Side-chain swaps in a minibinder designed against acylphosphatase

Target, acylphosphatase: MASHGEASPYAVRLSARVFGVVQGVGFRFWTMGKAEELGLTGEVRNVDDGSVAVVAEGPEPQVRALLDWLKSDRTPGRVERVEDELSAADGSFHGFRAR

Starting binder: SLEELIEELLEFIEKVENMSPKEAKDFIAKFGIEHGDEVLEFHEKLKEKYKDDPEALKVVKFFKMMMAALGGDVEEFRKFIAENPAIKEFLKSQ

Predicted starting complex, target first:
């Protein structure tokens, strides 16, 4: 049965790298919380260089809301810079997880 | 340590049950800053260890709802806690 509201060919993927004081401050916990609220799939992980990588897929308004939140002053720690790219979603995630 | 996190989680649940939604949101936020990495690690271990245990799935959902409450509506989280007293008992058994 075709899923209601699904727009997999039209959903977007955010690939973001977040720099700053963002590890060891609950950032992944908060990111997962925001992504779950928005109904997004994907993952958030610590990167060895001290940054946090975020991949999120879903409808463009919700994906952009997550990106706006990542750039906001409402995150834990201190976000100094976000490198981001939007592309077509490929549907490879089934939920949102932290690593 | 895991024992310390469990003690913090039990205290957290009790306090959140007795707070207004505004107070609870601020409290959850502080908890996430102080304990968020530990909570994520425990959450992932529970998913792996107990993938087929219905009671453990409630606790996994508790963690997901706690994390979601940071970005949105805390009332669903508070309702979930009130409706699922078995969560405390599961945590005590760990």
């Amino acid at each position: 049965m075709a899923s209601h509201g699904e727009a997999s060919p039209y959903a977007v993927r955010l690939s973001a790298r977040v720099f700053g004081v963002v590890q060891g401050v609950g950032f992944r916990f908060w990111t997962m919380g925001k992504a779950e609220e928005l109904g997004l799939t994907g993952e958030v992980r610590n990167v060895d260089d001290g940054s946090v990588a975020v991949v999120a897929e879903g409808p463009e308004p919700q994906v952009r809301a997550l990106l706006d939140w990542l750039k906001s002053d409402r995150t834990p720690g201190r976000v100094e810079r976000v490198e981001d790219e939007l592309s077509a979603a490929d549907g490879s995630f089934h939920g949102f997880r932290a690593r | 340590s895991l024992e310390e996190l469990i003690e913090e989680l039990l205290e957290f649940i009790e306090k959140v049950e007795n707070m207004s939604p505004k107070e609870a949101k601020d409290f959850i936020a502080k908890f996430g800053i102080e304990h968020g990495d530990e909570v994520l690690e425990f959450h992932e271990k529970l998913k792996e260890k107990y993938k087929d245990d219905p009671e453990a799935l409630k606790v996994v959902k508790f963690f997901k709802m706690m994390m979601a409450a940071l970005g949105g509506d805390v009332e669903e989280f508070r309702k979930f806690i009130a409706e699922n007293p078995a969560i405390k008992e599961f945590l005590k058994s760990q």

Every structure and effect reported here came from computer prediction of the interface, not from measurement.

1. The first round made the swaps A29K/K45M/M67Q/L70A. In the binder's second helix, Ala29 rested on target Trp30 and Lys45 made no lasting contact. In its third, Met67 lay against target Phe29 and Met32, and Leu70 against Phe29 and Trp30. The variant was predicted to bind far more strongly and became the template, the design on which further swaps were made. Gln67 hydrogen-bonded to the backbone of target Phe29 and lay against that residue and Gly33. Ala70 still met target Trp30, Lys29 only grazed it, and Met45 stayed out of contact. The new hydrogen bond plausibly helped, although no single swap could be credited.

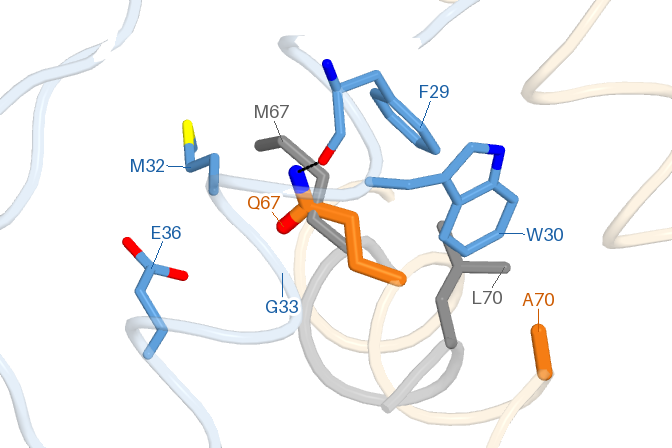
M67Q and L70A beside target Phe29, Trp30 and Gly33, with old side chains in gray, new ones in orange and target residues in blue. These views use one predicted model apiece and draw its polar contacts as dashes; only those that persist from model to model count as bonds in the text.

2. D37E/V39S/K64A/Q67E altered Asp37, which formed a salt bridge with target Arg28, and Lys64, which brushed target Glu36. It also replaced Val39 and Gln67, both in contact with target Phe29. In predicted binding, the advantage went to the template by a wide margin. The variant could not be placed reliably on the target, so its contacts were unknown. Less nonpolar cover for target Phe29 and a new charge beside it may both have been costly.

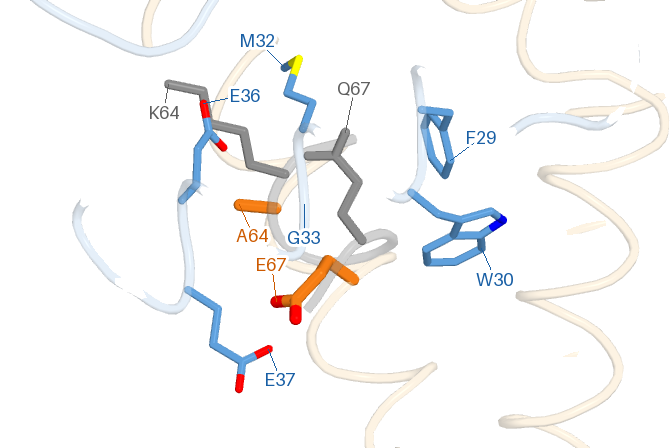
Q67E and K64A, with the variant laid onto the template's pose, near target Phe29, Gly33 and Glu36.

3. I33N changed a second-helix residue that leaned on target Val25 and shared a backbone-to-backbone hydrogen bond with target Gly26. When I33N was modeled, the complex was greatly stabilized. Asn33 kept the backbone bond and added a hydrogen bond to target Trp30, while binder Leu40 gained contact with target Met32. A small amide apparently suited this site better than a branched hydrocarbon, which could offer the indole no such bond. The variant became the template.

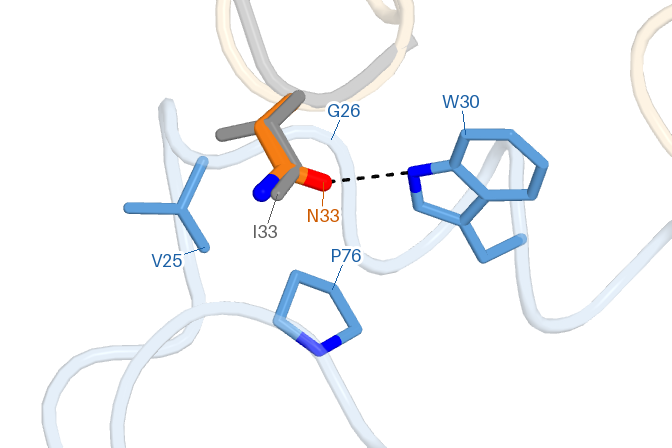
I33N among target Val25, Gly26, Trp30 and Pro76.

4. V60L lengthened a third-helix side chain that had no regular contact with the target. Compared with the template, it was predicted to preserve affinity. Leu60 made no contact either, and the binder seemed to accommodate the extra carbon. The swap was not carried forward.

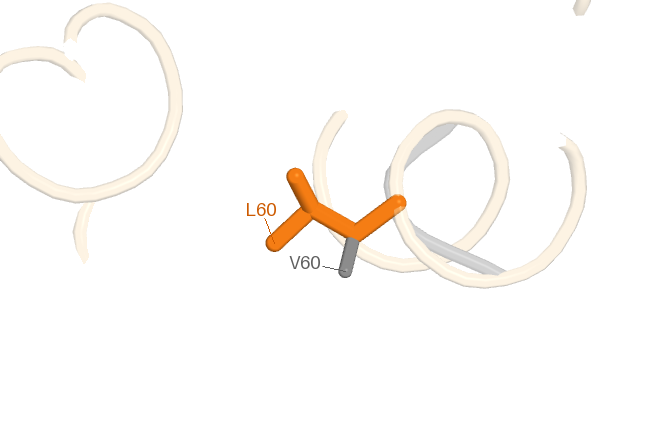
V60L, with no target residue near enough to draw.

5. E4K reversed a charge in the first helix, where Glu4 had no partner on the target. The variant was expected to bind about as strongly as the template, which was retained. Lys4 also stayed clear of the interface, probably explaining why its charge mattered little.

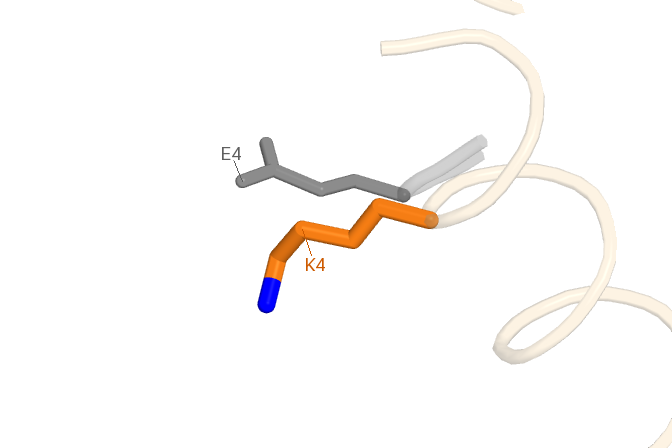
E4K, with no target residue within drawing range.

6. L40F replaced a second-helix leucine that nestled among target Arg28, Phe29, Met32 and Ala98. Predicted binding heavily favored the template, and no dependable arrangement of the complex emerged. The site seemed to demand shape as well as hydrophobicity, since a rigid ring could easily overfill a space that suited leucine.

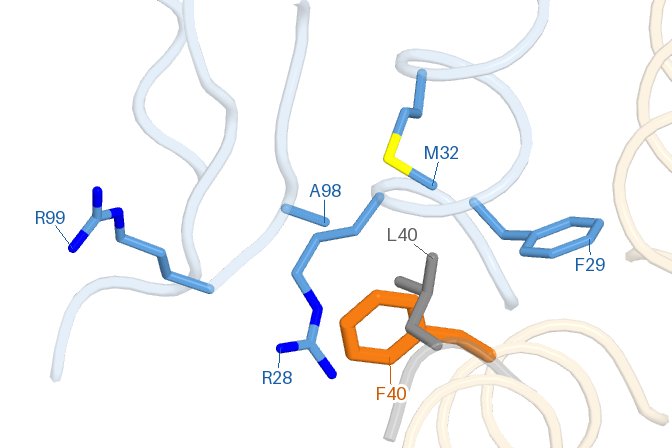
L40F beside target Arg28, Phe29, Met32 and Ala98.

7. K29A/H43K/Q67M/I87L included two returns to starting residues. Lys29 and His43 had lightly touched target Trp30 and Met32, respectively, Gln67 had bonded to the target backbone, and Ile87 had no steady partner. When the swaps were modeled, the complex was destabilized, and they were dropped. Met67 lay against target Phe29, Met32 and Gly33 without the hydrogen bond, and binder Leu40 lost target Met32. Contacts at the other swapped positions were unchanged, making Q67M the likeliest cause, though an unproven one.

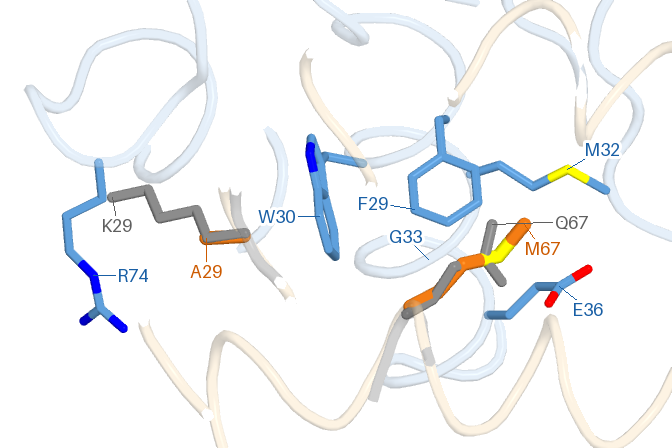
Q67M and K29A near target Phe29, Trp30, Met32 and Gly33.

8. N33Y/D37P/K47R/Q67M replaced Asn33, Asp37 and Gln67, the polar partners of target Trp30, Arg28 and the Phe29 backbone, along with the uninvolved Lys47. Compared with the template, the set was predicted to reduce affinity sharply. No trustworthy binding position was found. Besides removing those polar groups, the swaps put proline into the second helix, where its ring and missing amide hydrogen may have distorted the backbone.

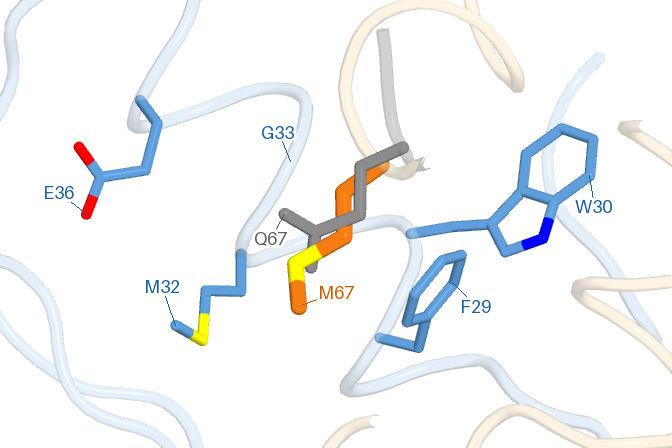
Q67M beside target Phe29, Met32 and Gly33.

9. I28F enlarged a second-helix residue that only skimmed target Trp30. The variant was predicted to bind much less strongly. Phe28 made no closer contact than isoleucine had, and binder Asn33 lost its backbone bond to target Gly26. The ring may have nudged the helix out of alignment, showing how a peripheral swap could disturb a bond several residues away.

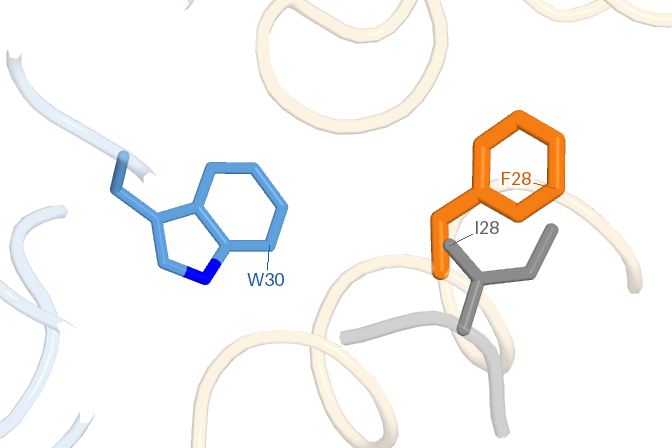
I28F next to target Trp30.

10. D37H/L40M/E44M/A70E changed Asp37 and Glu44, which formed salt bridges with target Arg28 and Arg97, respectively. It also changed Leu40, seated beside target Phe29 and Met32, and Ala70, on target Trp30. The template held a large advantage in computed binding. Both salt bridges vanished, with His37 merely grazing target Arg28 and Met44 grazing target Ala98. Met40 kept the leucine's contacts except target Met32, and Glu70 lay on target Trp30. Lost charge pairing and a carboxylate against an aromatic ring were plausible but inseparable causes.

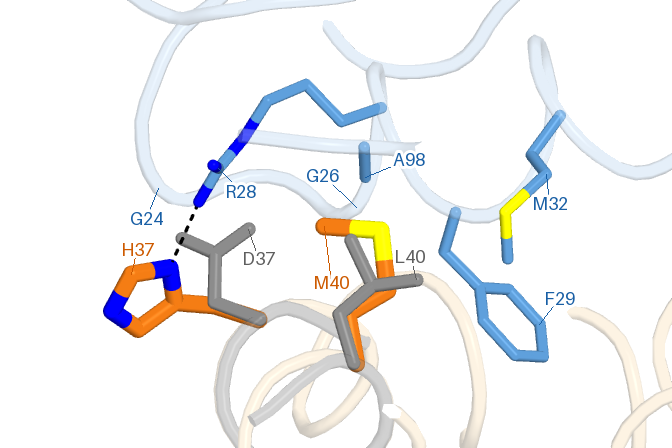
L40M and D37H near target Arg28, Phe29, Met32 and Ala98.

11. V39W put a large aromatic residue in the second helix, where valine had rested on target Phe29. In the model, the complex was strongly destabilized. Trp39 still met target Phe29, binder Asp37 gained contact and a hydrogen bond with the backbone of target Gly24, and binder His43 settled against target Met32. These added contacts did not explain the loss, although strain from fitting the indole was possible.

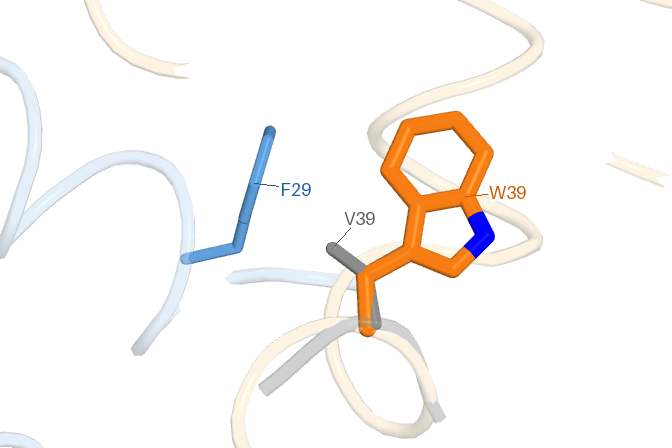
V39W next to target Phe29.

12. G32Y/L40E/K64N/Q67M altered Gly32, which lay just within reach of target Gly26, Phe29 and Trp30, and Lys64, which in this template formed a salt bridge with target Glu36. Leu40 and Gln67 both contacted target Phe29. The swaps were predicted to lower affinity far below the template's, and the variant's placement was uncertain. A charge in the leucine's largely nonpolar site and a ring in the glycine's place were both likely liabilities.

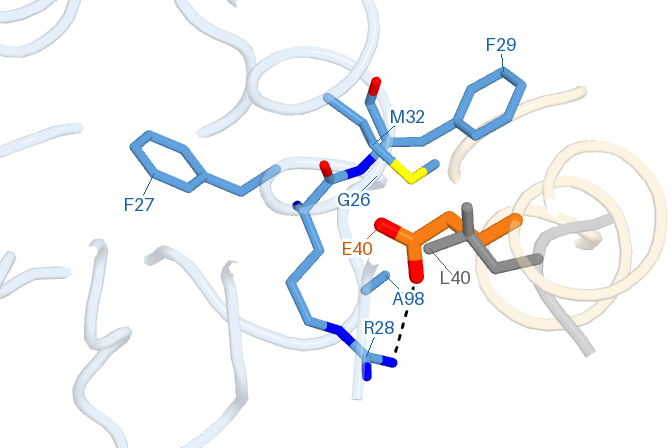
L40E among target Arg28, Phe29, Met32 and Ala98.

13. G36N/M66F/Q67M/A70L involved Gly36, which brushed target Gly26 and Phe29, Met66 and Gln67, which met target Phe29, and Ala70, which met target Trp30. The variant was expected to bind far less strongly. The binder shifted, with Phe66, Met67 and Leu70 all against target Phe29 and Asn36 only skimming the target. Binder Glu44 and Lys47 gained hydrogen bonds to the backbone of target Ala98 and Phe96, but the bonds from binder positions 33 and 67 were lost. Added bulk probably pushed the binder into a poorer fit.

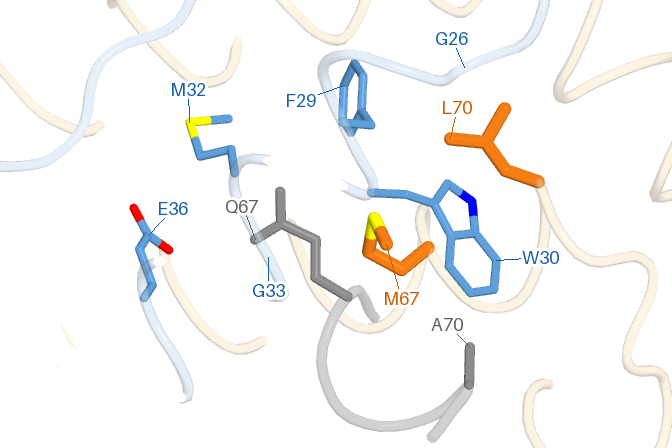
Q67M and A70L near target Gly26, Phe29 and Trp30.

14. K29Y/G32F/V39M/A70Y enlarged Lys29 and Gly32, both in faint contact with target Trp30, and Val39 and Ala70, which rested on target Phe29 and Trp30, respectively. The predicted binding comparison went decisively to the template. Phe32, Met39 and Tyr70 each met one or both of these target rings, while Tyr29 grazed target Pro76 and Gly77. However, binder Asn33 lost its hydrogen bonds, and binder Met66 left target Phe29. The new packing apparently did not repay what it displaced.

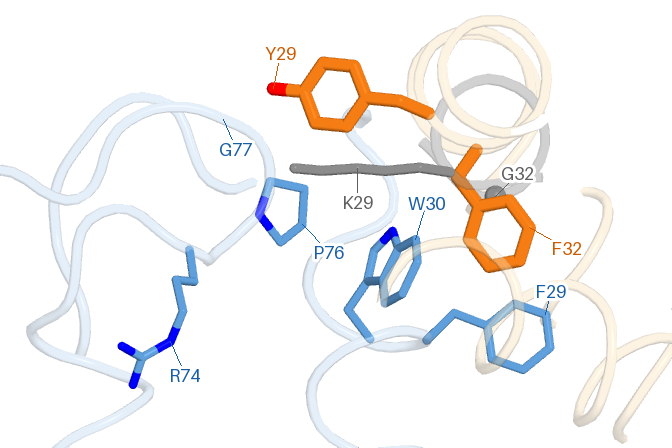
G32F and K29Y near target Phe29, Trp30, Pro76 and Gly77.

15. Q67I changed only the glutamine that bonded to the backbone of target Phe29 and lay against Gly33. Relative to the template, it was predicted to reduce affinity greatly. Ile67 contacted target Phe29, Trp30 and Gly33 but could not form the hydrogen bond, and binder Met66 lost target Phe29. This supported a role for the amide, although isoleucine's branching near the backbone may also have hurt.

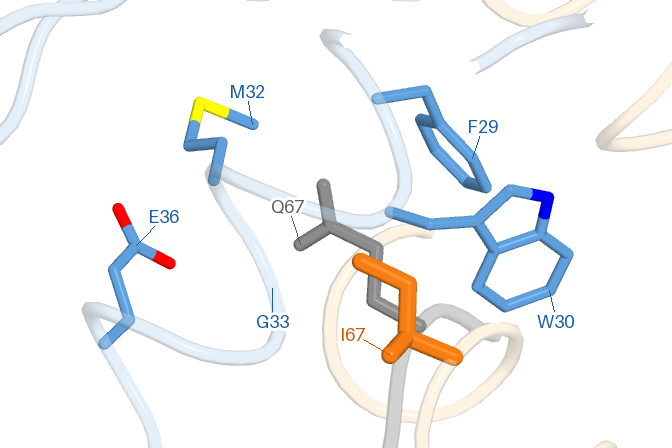
Q67I beside target Phe29, Trp30 and Gly33.

16. K29R exchanged one basic residue for another at a position that grazed target Trp30. When it was modeled, the stability of the complex was essentially unaffected, and the template was kept. Arg29 touched the ring just as lightly, suggesting that neither side chain contributed much.

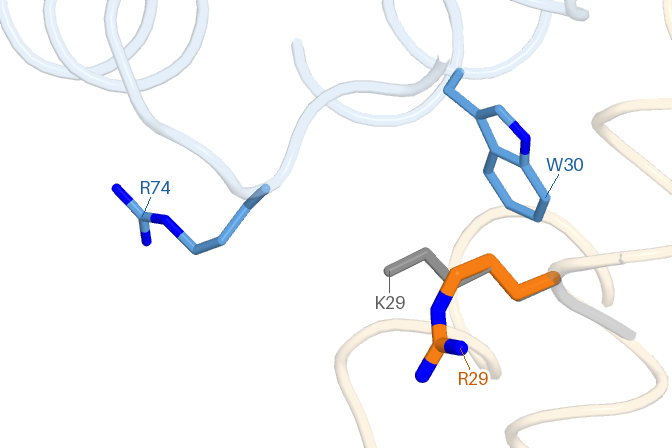
K29R near target Trp30 and Arg74.

17. I28N/K29L/G32E/Q67Y changed Ile28, Lys29 and Gly32, all on the fringe of target Trp30, and Gln67, the partner of the target Phe29 backbone. The variant was predicted to bind much more weakly and had no well-defined position on the target. Losing the glutamine's bond and crowding a charge into the glycine's place were reasonable suspects.

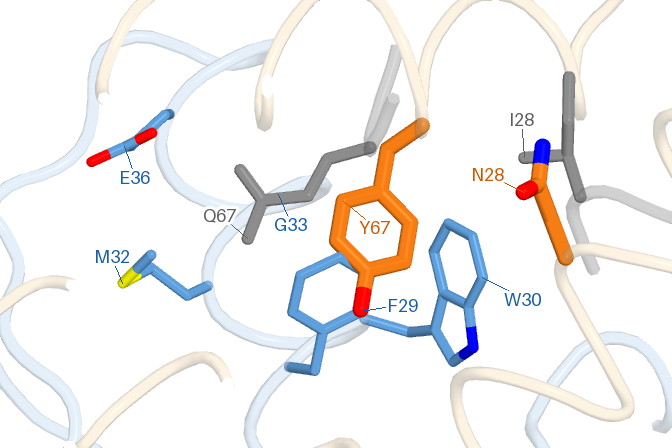
Q67Y and I28N, with the variant laid onto the template's pose, near target Phe29, Trp30 and Gly33.

18. E17L/M19L/E44D/D52N shortened Glu44, the salt-bridge partner of target Arg97. The other swaps lay away from the interface, in the first helix and in loops. In predicted binding, variant and template roughly tied, and the template was kept. Asp44 lost the bridge and only brushed target Ala98, while binder Gln67 gained contact with target Trp30. The bridge therefore seemed dispensable, unless the other changes compensated.

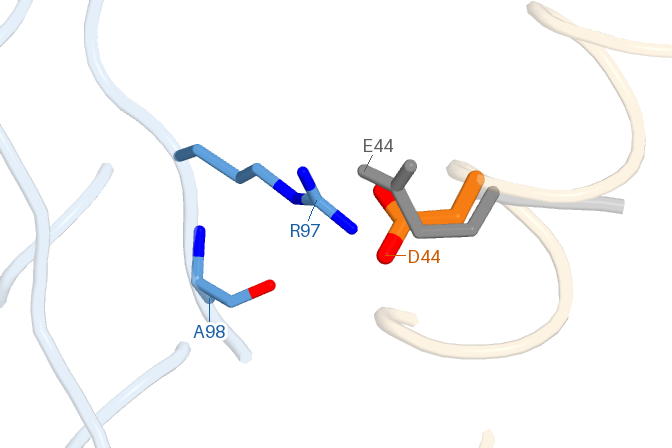
E44D beside target Arg97 and Ala98.

19. K29A/N33F/M66L/Q67M replaced Lys29, at the edge of target Trp30, Asn33, bonded to target Gly26 and Trp30, and Met66 and Gln67, both against target Phe29. The modeled complex was severely destabilized, and its geometry was too uncertain to assign contacts. Removing both amide side chains was a likely cause, consistent with rounds 3 and 15.

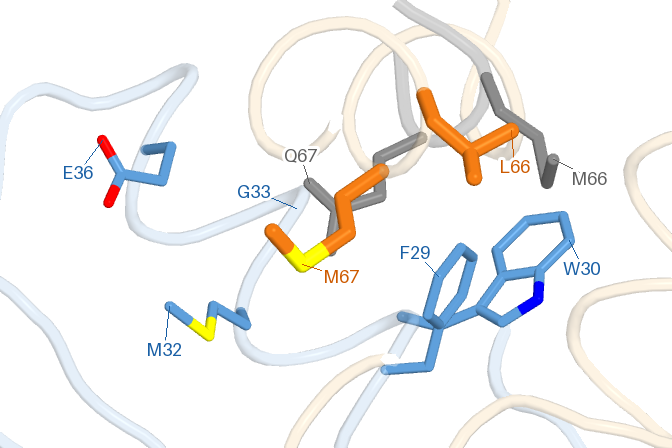
Q67M and M66L near target Phe29, Trp30 and Met32.

The best design was the template from round 3, which carried A29K/I33N/K45M/M67Q/L70A. It had a confidently modeled interface and was predicted to bind far more strongly than the starting binder.

Final binder: SLEELIEELLEFIEKVENMSPKEAKDFIKKFGNEHGDEVLEFHEMLKEKYKDDPEALKVVKFFKMMQAAAGGDVEEFRKFIAENPAIKEFLKSQ

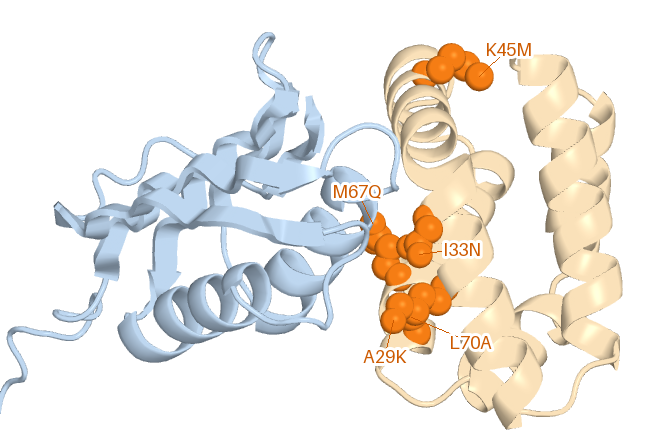
The final complex, with the target in pale blue, the binder in pale orange and side chains that differ from the start as orange spheres.

The predictions favored a binder that surrounded target Phe29 and Trp30 with modestly sized side chains and well-placed hydrogen bonds. Single swaps supported Asn33, bonded to target Gly26 and Trp30, and Gln67, bonded to the target Phe29 backbone, over isoleucine at either position. They also favored aliphatic Val39 and Leu40 over aromatic replacements. Evidence from combined swaps was less direct, but pointed to keeping Asp37 opposite target Arg28, Met66 and Ala70 against the target's rings, and glycine at binder positions 32 and 36. Of the binder's other salt bridges, that of Glu44 appeared optional, and that of Lys64 was never tested alone. Swaps confined to positions away from the interface made little difference. The predictions disfavored removing the amides or adding aromatic bulk in and beside the interface, even when the larger residue brought new contacts.